Researcher: Which surface of the target does this nanobody cover?

Modeller: A mostly helical patch on an HTH arsR-type domain-containing protein, where leucines, alanines and a valine lie among charged residues. Every structure and outcome here is a computed prediction, with nothing measured at the bench.

Researcher: Both chains are numbered sequentially, without an antibody numbering scheme.

The target is: MLESDVQPLSAGQVEDVAEVFRLLGEPNRLRIVLACLDGAHEVGEIVERLGLSQSLTSHHLRLLRTARILRAERRGRHVAYALDDDHVRDVVANMVAHLTEAHDHHGHSHPPHDGDLDQSEGAER

The starting nanobody is: EVQLVESGGGLVQTGDSLRLSCAASGSTSVPLSMAWFRQAPGKQRELVARVDILGYAEYADFAKVRFTISRDTAKQTVYLQMSSLRPEDTAVYYCAVIYGSREYWGQGTQVTVSS

Structure prediction before any mutation:
């Protein structure tokens, strides 16, 4: 059997991926996603941790939920938000790791490599 | 292979301070959560403090006045500054780290506070 068949992305799929990155590119939305990387959190917790207004936080949560970057979980009378799946978690965590790696090149982050390694889940025991 | 190396434990007297360190290595990702737990002889392991990727810290009630957790993301290291130590703080202190969906644990470092 040949290796798995790699289908070209459609224009619509490219647009969908681009929209995810656009949403993550707004710093307050990114901070909300970062706050949810380790699990589910209620709006009040997110507001407190980030120092954002409740209305702004709720607005960003709605956008992130609609885009399926976050999902809502009901906890009794409360709603908590968590990452919808591991793919976005891995992308965000890997980018943070990339940007915080110690490099000896005078603070300029121009890595000349292709960056095609996926090692985010490989270190389990 | 993820590895956690704790250090900074030891024997001290009541009222002293200690700083524990735990360095994580072996992953190309970033720790999503880093925490300290402790287990005293004959007792259940209990959370001391936890810090998320943004630096937000949560503390057990016994720790929130006397202990401070912090992290250095570039070094993948978490610290626990312990002040005004008491004999009841005597325990093995364990580092715990979340990478992706997995939780990893260190071997522990002994803290003994003599009266």
């Amino acid at each position: 059997m040949l290796e798995s068949d790699v289908q070209p992305l459609s224009a619509g799929q490219v647009e969908d991926v681009a929209e995810v990155f656009r949403l993550l590119g707004e710093p307050n939305r990114l901070r909300i996603v970062l706050a949810c990387l380790d699990g589910a959190h209620e709006v009040g917790e997110i507001v407190e941790r980030l120092g954002l207004s409740q209305s702004l936080t709720s607005h960003h949560l709605r956008l992130l939920r609609t885009a399926r970057i976050l999902r809502a979980e009901r906890r009794g009378r409360h709603v908590a938000y968590a990452l919808d799946d591991d793919h976005v978690r891995d992308v965000v965590a890997n980018m943070v790791a990339h940007l915080t790696e110690a490099h000896d090149h005078h603070g300029h982050s121009h890595p000349p490599h292709d960056g095609d390694l996926d090692q985010s889940e490989g270190a389990e025991r | 292979e993820v590895q956690l190396v704790e250090s900074g434990g030891g024997l001290v007297q009541t009222g002293d301070s200690l700083r524990l360190s735990c360095a994580a290595s072996g992953s190309t990702s970033v720790p999503l959560s880093m925490a300290w737990f402790r287990q005293a002889p004959g007792k259940q392991r209990e959370l001391v403090a936890r810090v998320d990727i943004l630096g937000y810290a949560e503390y057990a009630d016994f720790a929130k006045v006397r202990f401070t957790i912090s992290r250095d993301t570039a070094k993948q290291t978490v610290y626990l500054q312990m002040s005004s130590l008491r004999p009841e703080d005597t325990a093995v202190y364990y580092c715990a780290v979340i990478y992706g969906s997995r939780e990893y644990w260190g071997q522990g470092t002994q803290v003994t506070v003599s009266s």

What comes of changing the binder's T to H at position 28 and L to T at position 54?

Modeller: T28, in CDR1, only grazes target A97, while L54, in CDR2, rests against target L34 and A35. The variant ranks worse than the start, and its placement is uncertain. Threonine may cover that nonpolar patch less well than leucine, though either replacement could be responsible.

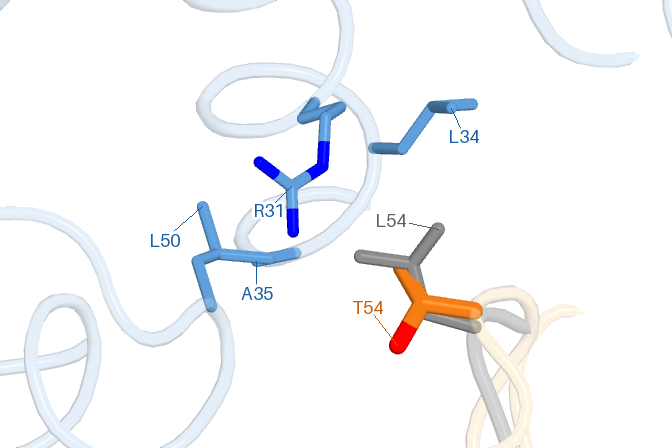
L to T at position 54 near target L34 and A35, with the old side chain gray, the new one orange and target residues blue. The close-ups each come from a single predicted structure, whose polar contacts are dashed; the discussion ignores those that don't recur across predictions.

Researcher: What about S to G at position 29 with L to R at position 32?

Modeller: Both are in CDR1: S29 brushes target A93, N94 and A97, and L32 lies against target L37 and R89. The pair is predicted to impair binding, and no reliable arrangement emerges. Arginine might be repelled by target R89, and glycine might loosen the loop.

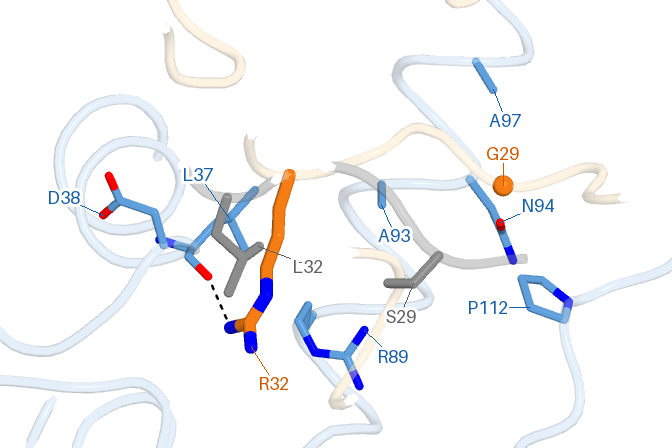
S to G at position 29 and L to R at position 32, with target L37, R89 and A93.

Researcher: And Y to R at position 104?

Modeller: Y104, in CDR3, has no consistent contact with the target. This variant ranks worse and cannot be placed with confidence. The contacts do not explain why.

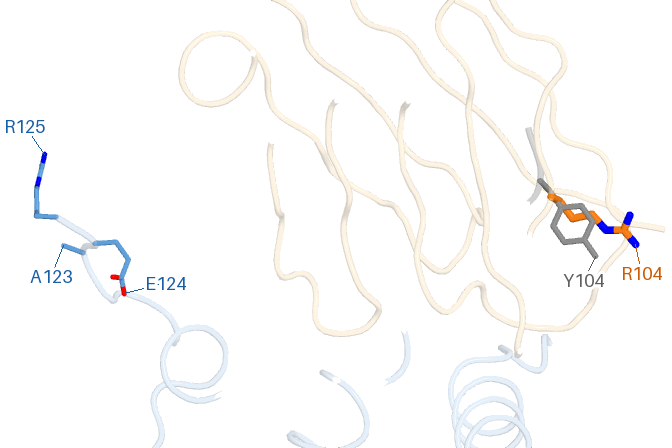
Y to R at position 104, with target A123, E124 and R125.

Researcher: Suppose that replacement comes with S to R at position 29.

Modeller: S29 skims the target helix around N94, while Y104 has no steady partner. Again the variant ranks worse than the start, with no dependable placement. Since R104 is unfavorable alone, the part played by R29 is unclear.

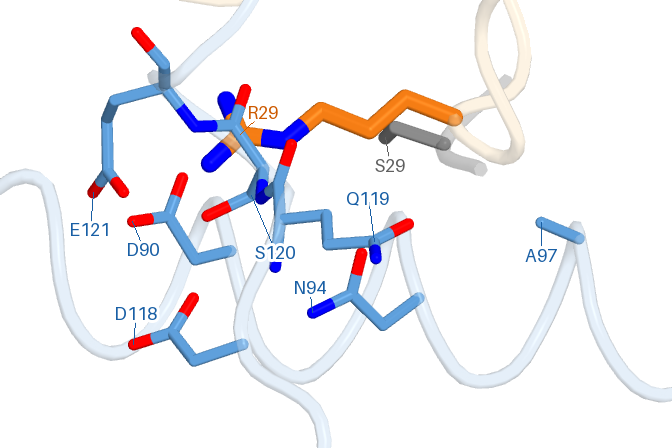
S to R at position 29, laid onto the earlier design's pose, with target D90, N94 and A97.

Researcher: How do V to H at position 30 and I to V at position 53 fare?

Modeller: V30 in CDR1 meets target A93, V96 and A97, and I53 in CDR2 meets target L34, L37 and V96. Predicted binding is impaired, and the pose is unresolved. A polar ring and a shorter side chain could each weaken this hydrophobic cluster, but their effects cannot be separated.

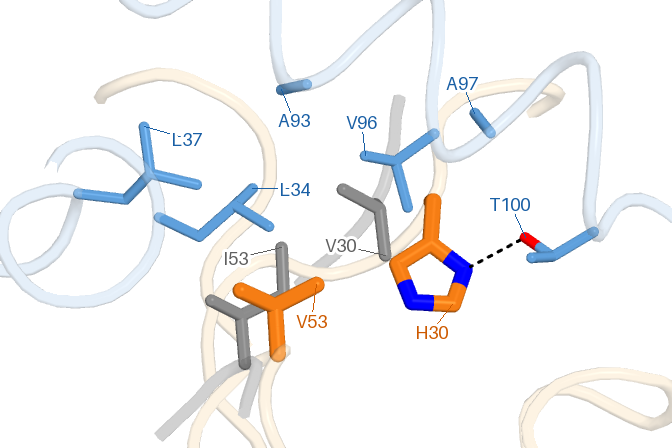
V to H at position 30 and I to V at position 53, with target L34, L37 and V96.

Researcher: What does P to A at position 31 do?

Modeller: P31, in CDR1, makes no lasting target contact. The variant ranks about the same, so the start remains the running best. A31 finds no steady partner either, although the binder shifts and its L32 reaches target D38.

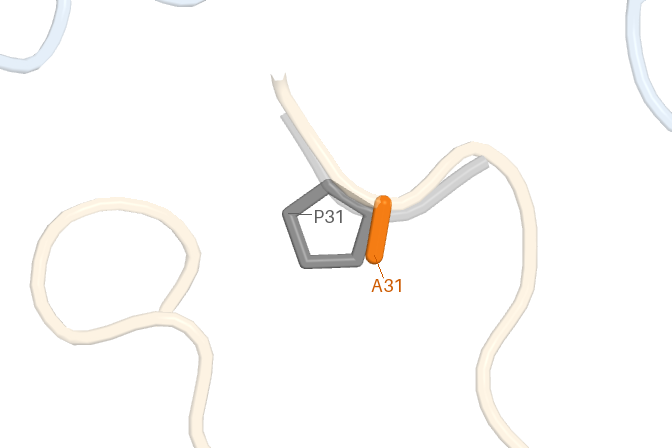
P to A at position 31, with no target residue close enough to draw.

Researcher: And A to T at position 57?

Modeller: A57, in CDR2, also lacks a regular target contact. Threonine ranks worse and leaves the binder's position in doubt, for reasons the contacts do not reveal.

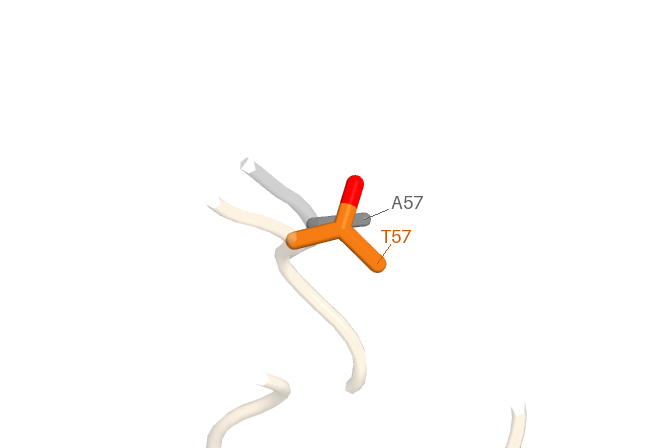
A to T at position 57, with no target residue near enough to show.

Researcher: What happens with S to T at position 29 and L to E at position 32?

Modeller: S29 lightly touches target A93, N94 and A97, and L32 leans on target L37 and R89. This variant ranks far worse, with no trustworthy pose. A carboxylate beside target L37 and D38 may be costly despite the nearby R89, though T29 could contribute.

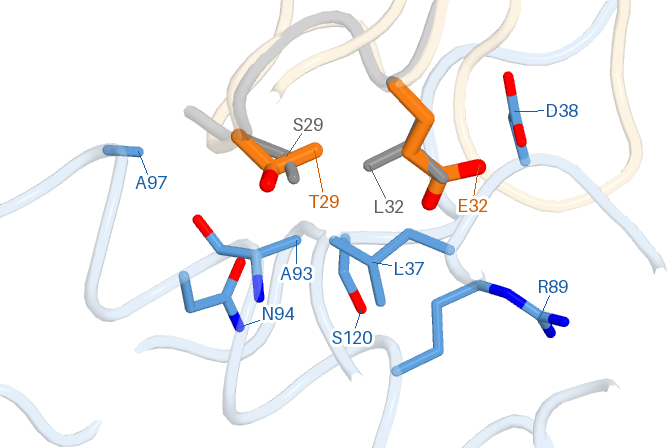
S to T at position 29 and L to E at position 32, laid onto the earlier design's pose, with target L37, D38 and R89.

Researcher: What about L to G at position 32 alone?

Modeller: That removes the side chain lying against target L37 and R89. It ranks better and becomes the running best. G32 only brushes target L37 and D38, but the binder shifts: its S33 hydrogen-bonds to target D38, its I98 settles against that same aspartate, and its Y56 hydrogen-bonds to target E48. Losing bulk probably lets these other residues seat more closely.

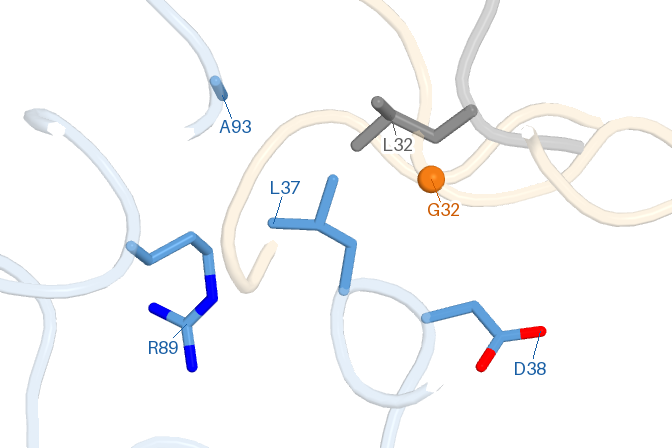
L to G at position 32, with target L37, D38 and R89.

Researcher: From there, what about V to I at position 30 and G to H at position 32?

Modeller: V30 now contacts target V96, while G32 skims target L37 and D38. The pair ranks worse. In a shifted pose, I30 reaches target V96 and A97, and H32 presses against target L37, D38 and R89, hydrogen-bonding to the L37 backbone. Despite these added contacts, bulk at 32 may undo the closer seating, though I30 could also matter.

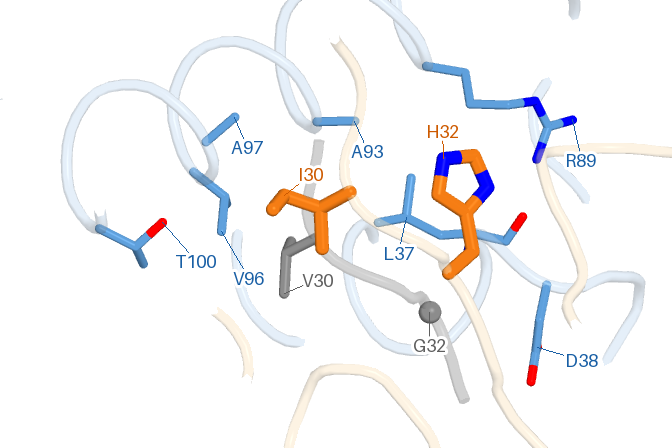
V to I at position 30 and G to H at position 32, with target L37, D38, R89 and V96.

Researcher: And S to Q at position 29 with L to Y at position 54?

Modeller: S29 grazes target A93, N94 and A97, and L54 sits against target R31, L34 and A35. Together the replacements are predicted to impair binding severely. Q29 hydrogen-bonds to target D90, while Y54 bonds to the backbone of target R31 and reaches target L50. However, the binder moves, its I53 leaves target L37, and its Y56 loses the bond to target E48. The larger side chains may push CDR2 out of place.

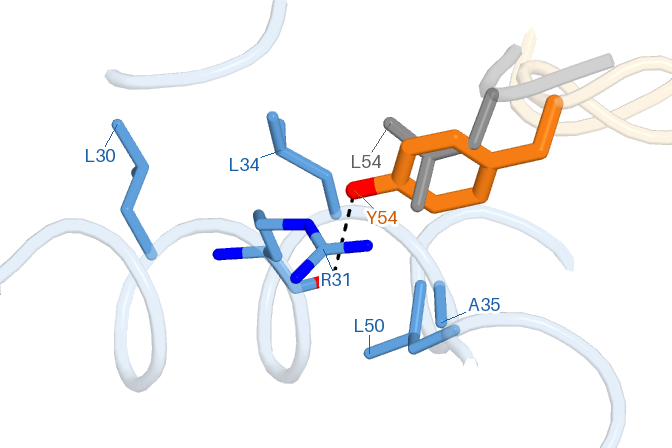
L to Y at position 54, with target R31, L34, A35 and L50.

Researcher: What follows from L to R at position 54 and G to V at position 100?

Modeller: L54 covers target R31, L34 and A35, and G100 in CDR3 just touches target L37 and R89. The variant ranks far worse and has no convincing placement. Arginine would bring charge to a nonpolar patch beside target R31, and valine could crowd CDR3; either might account for it.

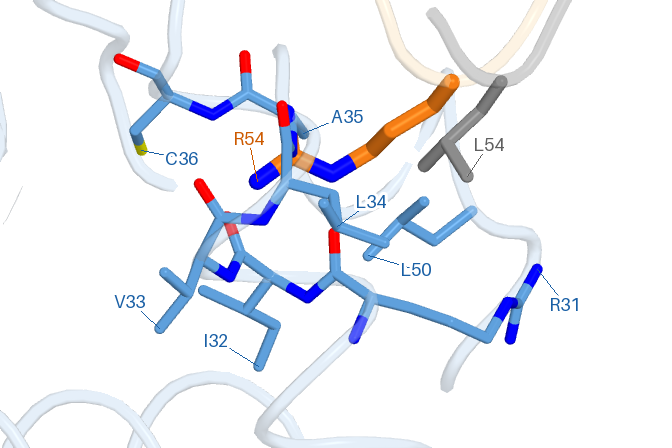
L to R at position 54, laid onto the earlier design's pose, with target R31, L34 and A35.

Researcher: How about G to F at position 100 by itself?

Modeller: The glycine has only glancing contact with target L37 and R89. Phenylalanine ranks worse. It lies against target L83 and R89, and its backbone hydrogen-bonds to that of target L37, but the pose shifts and binder I53 loses touch with L37. Accommodating the ring may disturb the fit elsewhere.

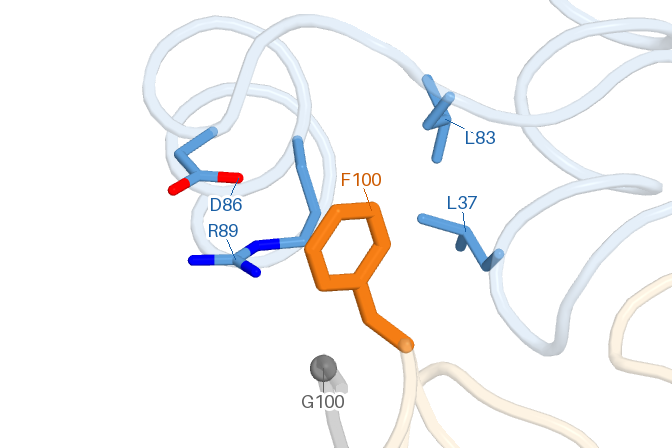
G to F at position 100, with target L37, L83 and R89.

Researcher: What if P to A at position 31 and A to T at position 57 come together?

Modeller: Neither old residue steadily touches the target. The pair ranks better, and both join G32 in the running best. As the binder shifts, its A31 and Y99 meet target A93, its I53 leaves target L37, and T57 has no steady partner. Neither replacement helps singly in the starting design, so the gain may depend on G32 or on their pairing, and neither can take sole credit.

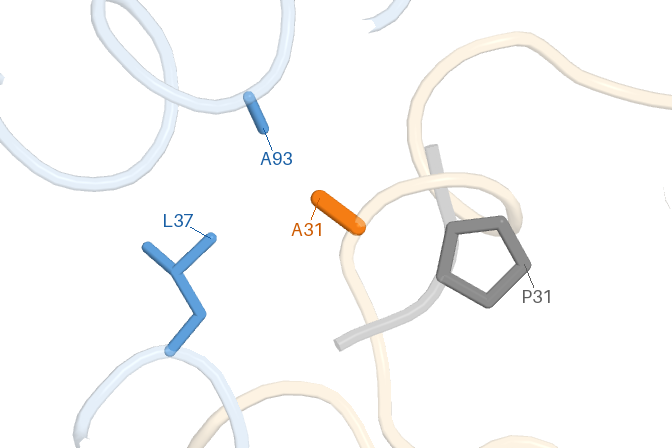
P to A at position 31, with target L37 and A93.

Researcher: What about Y to E at position 56 with Y to W at position 99?

Modeller: Y56 lies along target E48 and R49, hydrogen-bonding to E48. Y99, in CDR3, rests on target R89 and A93 and hydrogen-bonds to target D90 and the R89 backbone. Predicted binding is greatly impaired, with no clear pose. Both tyrosine hydroxyls are gone, and tryptophan may fit poorly, but the pair cannot apportion the loss.

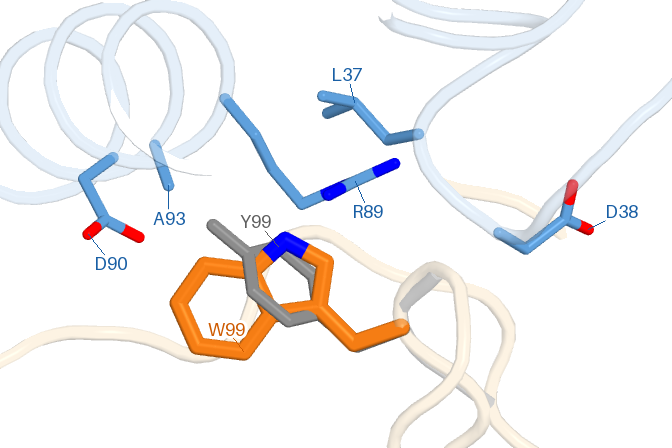
Y to W at position 99, with target R89, D90 and A93.

Researcher: And I to K at position 53?

Modeller: I53 nestles against target L34 and V96. Lysine ranks far worse, and the binder cannot be reliably positioned. The likely cost is placing a charge against two hydrophobic side chains.

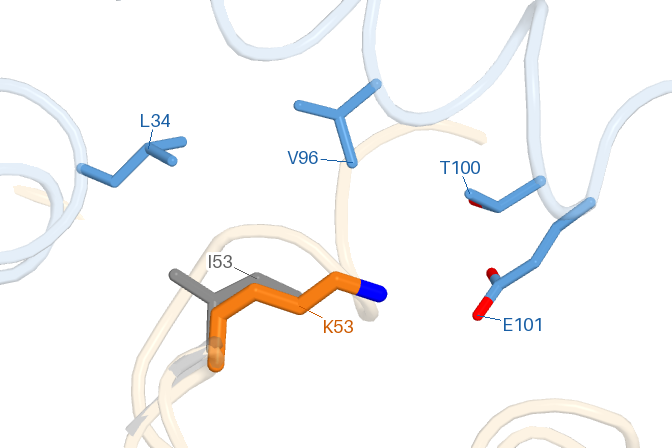
I to K at position 53, with target L34, V96, T100 and E101.

Researcher: What does Y to E at position 56 do alone?

Modeller: It removes the ring lying on target E48 and R49, along with the hydrogen bond to E48. The variant ranks far worse. E56 keeps contact only with target R49, without forming a salt bridge. Lost aromatic packing and repulsion from target E48 are plausible causes.

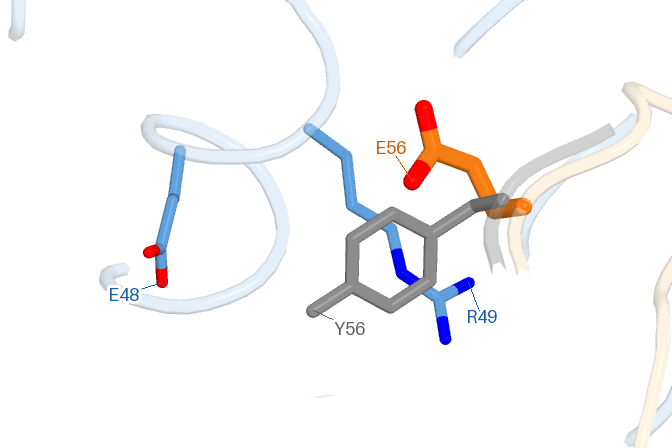
Y to E at position 56, with target E48 and R49.

Researcher: Which design is best overall?

Modeller: The one carrying P to A at position 31, L to G at position 32 and A to T at position 57. It ranks far better than the start, and its predicted interface is moderately confident.

Its sequence is: EVQLVESGGGLVQTGDSLRLSCAASGSTSVAGSMAWFRQAPGKQRELVARVDILGYTEYADFAKVRFTISRDTAKQTVYLQMSSLRPEDTAVYYCAVIYGSREYWGQGTQVTVSS

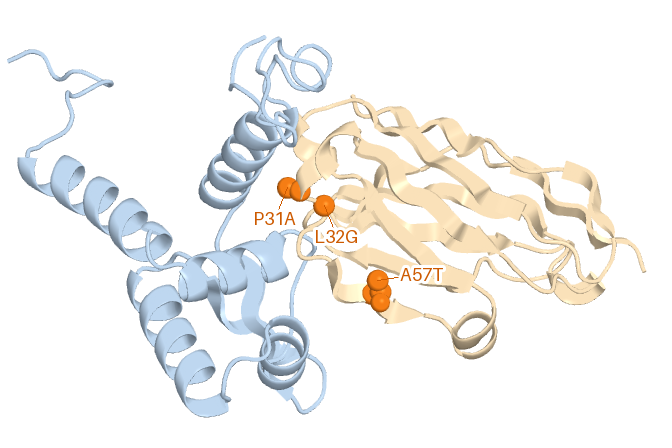
The whole final complex, with the target pale blue, the binder pale orange and side chains that differ from the start as orange spheres.

Researcher: So what does this target want from a binder?

Modeller: The predictions favor aliphatic side chains at binder positions 53 and 54, covering target L34, A35 and V96. Beside them, they favor tyrosine at 56 against target E48 and R49, with binder D52 and E58 forming salt bridges to R49, although no variant tests those two acids.

Around target L37 and D38, small residues are preferred. Glycine at 32 appears to let binder S33 and I98 reach D38, while binder G100 hydrogen-bonds backbone to backbone with both target residues. On the neighboring target helix, binder Y99 engages R89, D90 and A93, and binder A31, favored together with T57, also meets A93.

The predictions argue against lysine at 53, glutamate at 56 and bulk at 32 or 100. Less directly, from paired replacements, they discourage charge at 32 and polar, charged or aromatic residues at 54. New local contacts can come at the expense of others, so the fit of the whole interface counts for more than any added bond.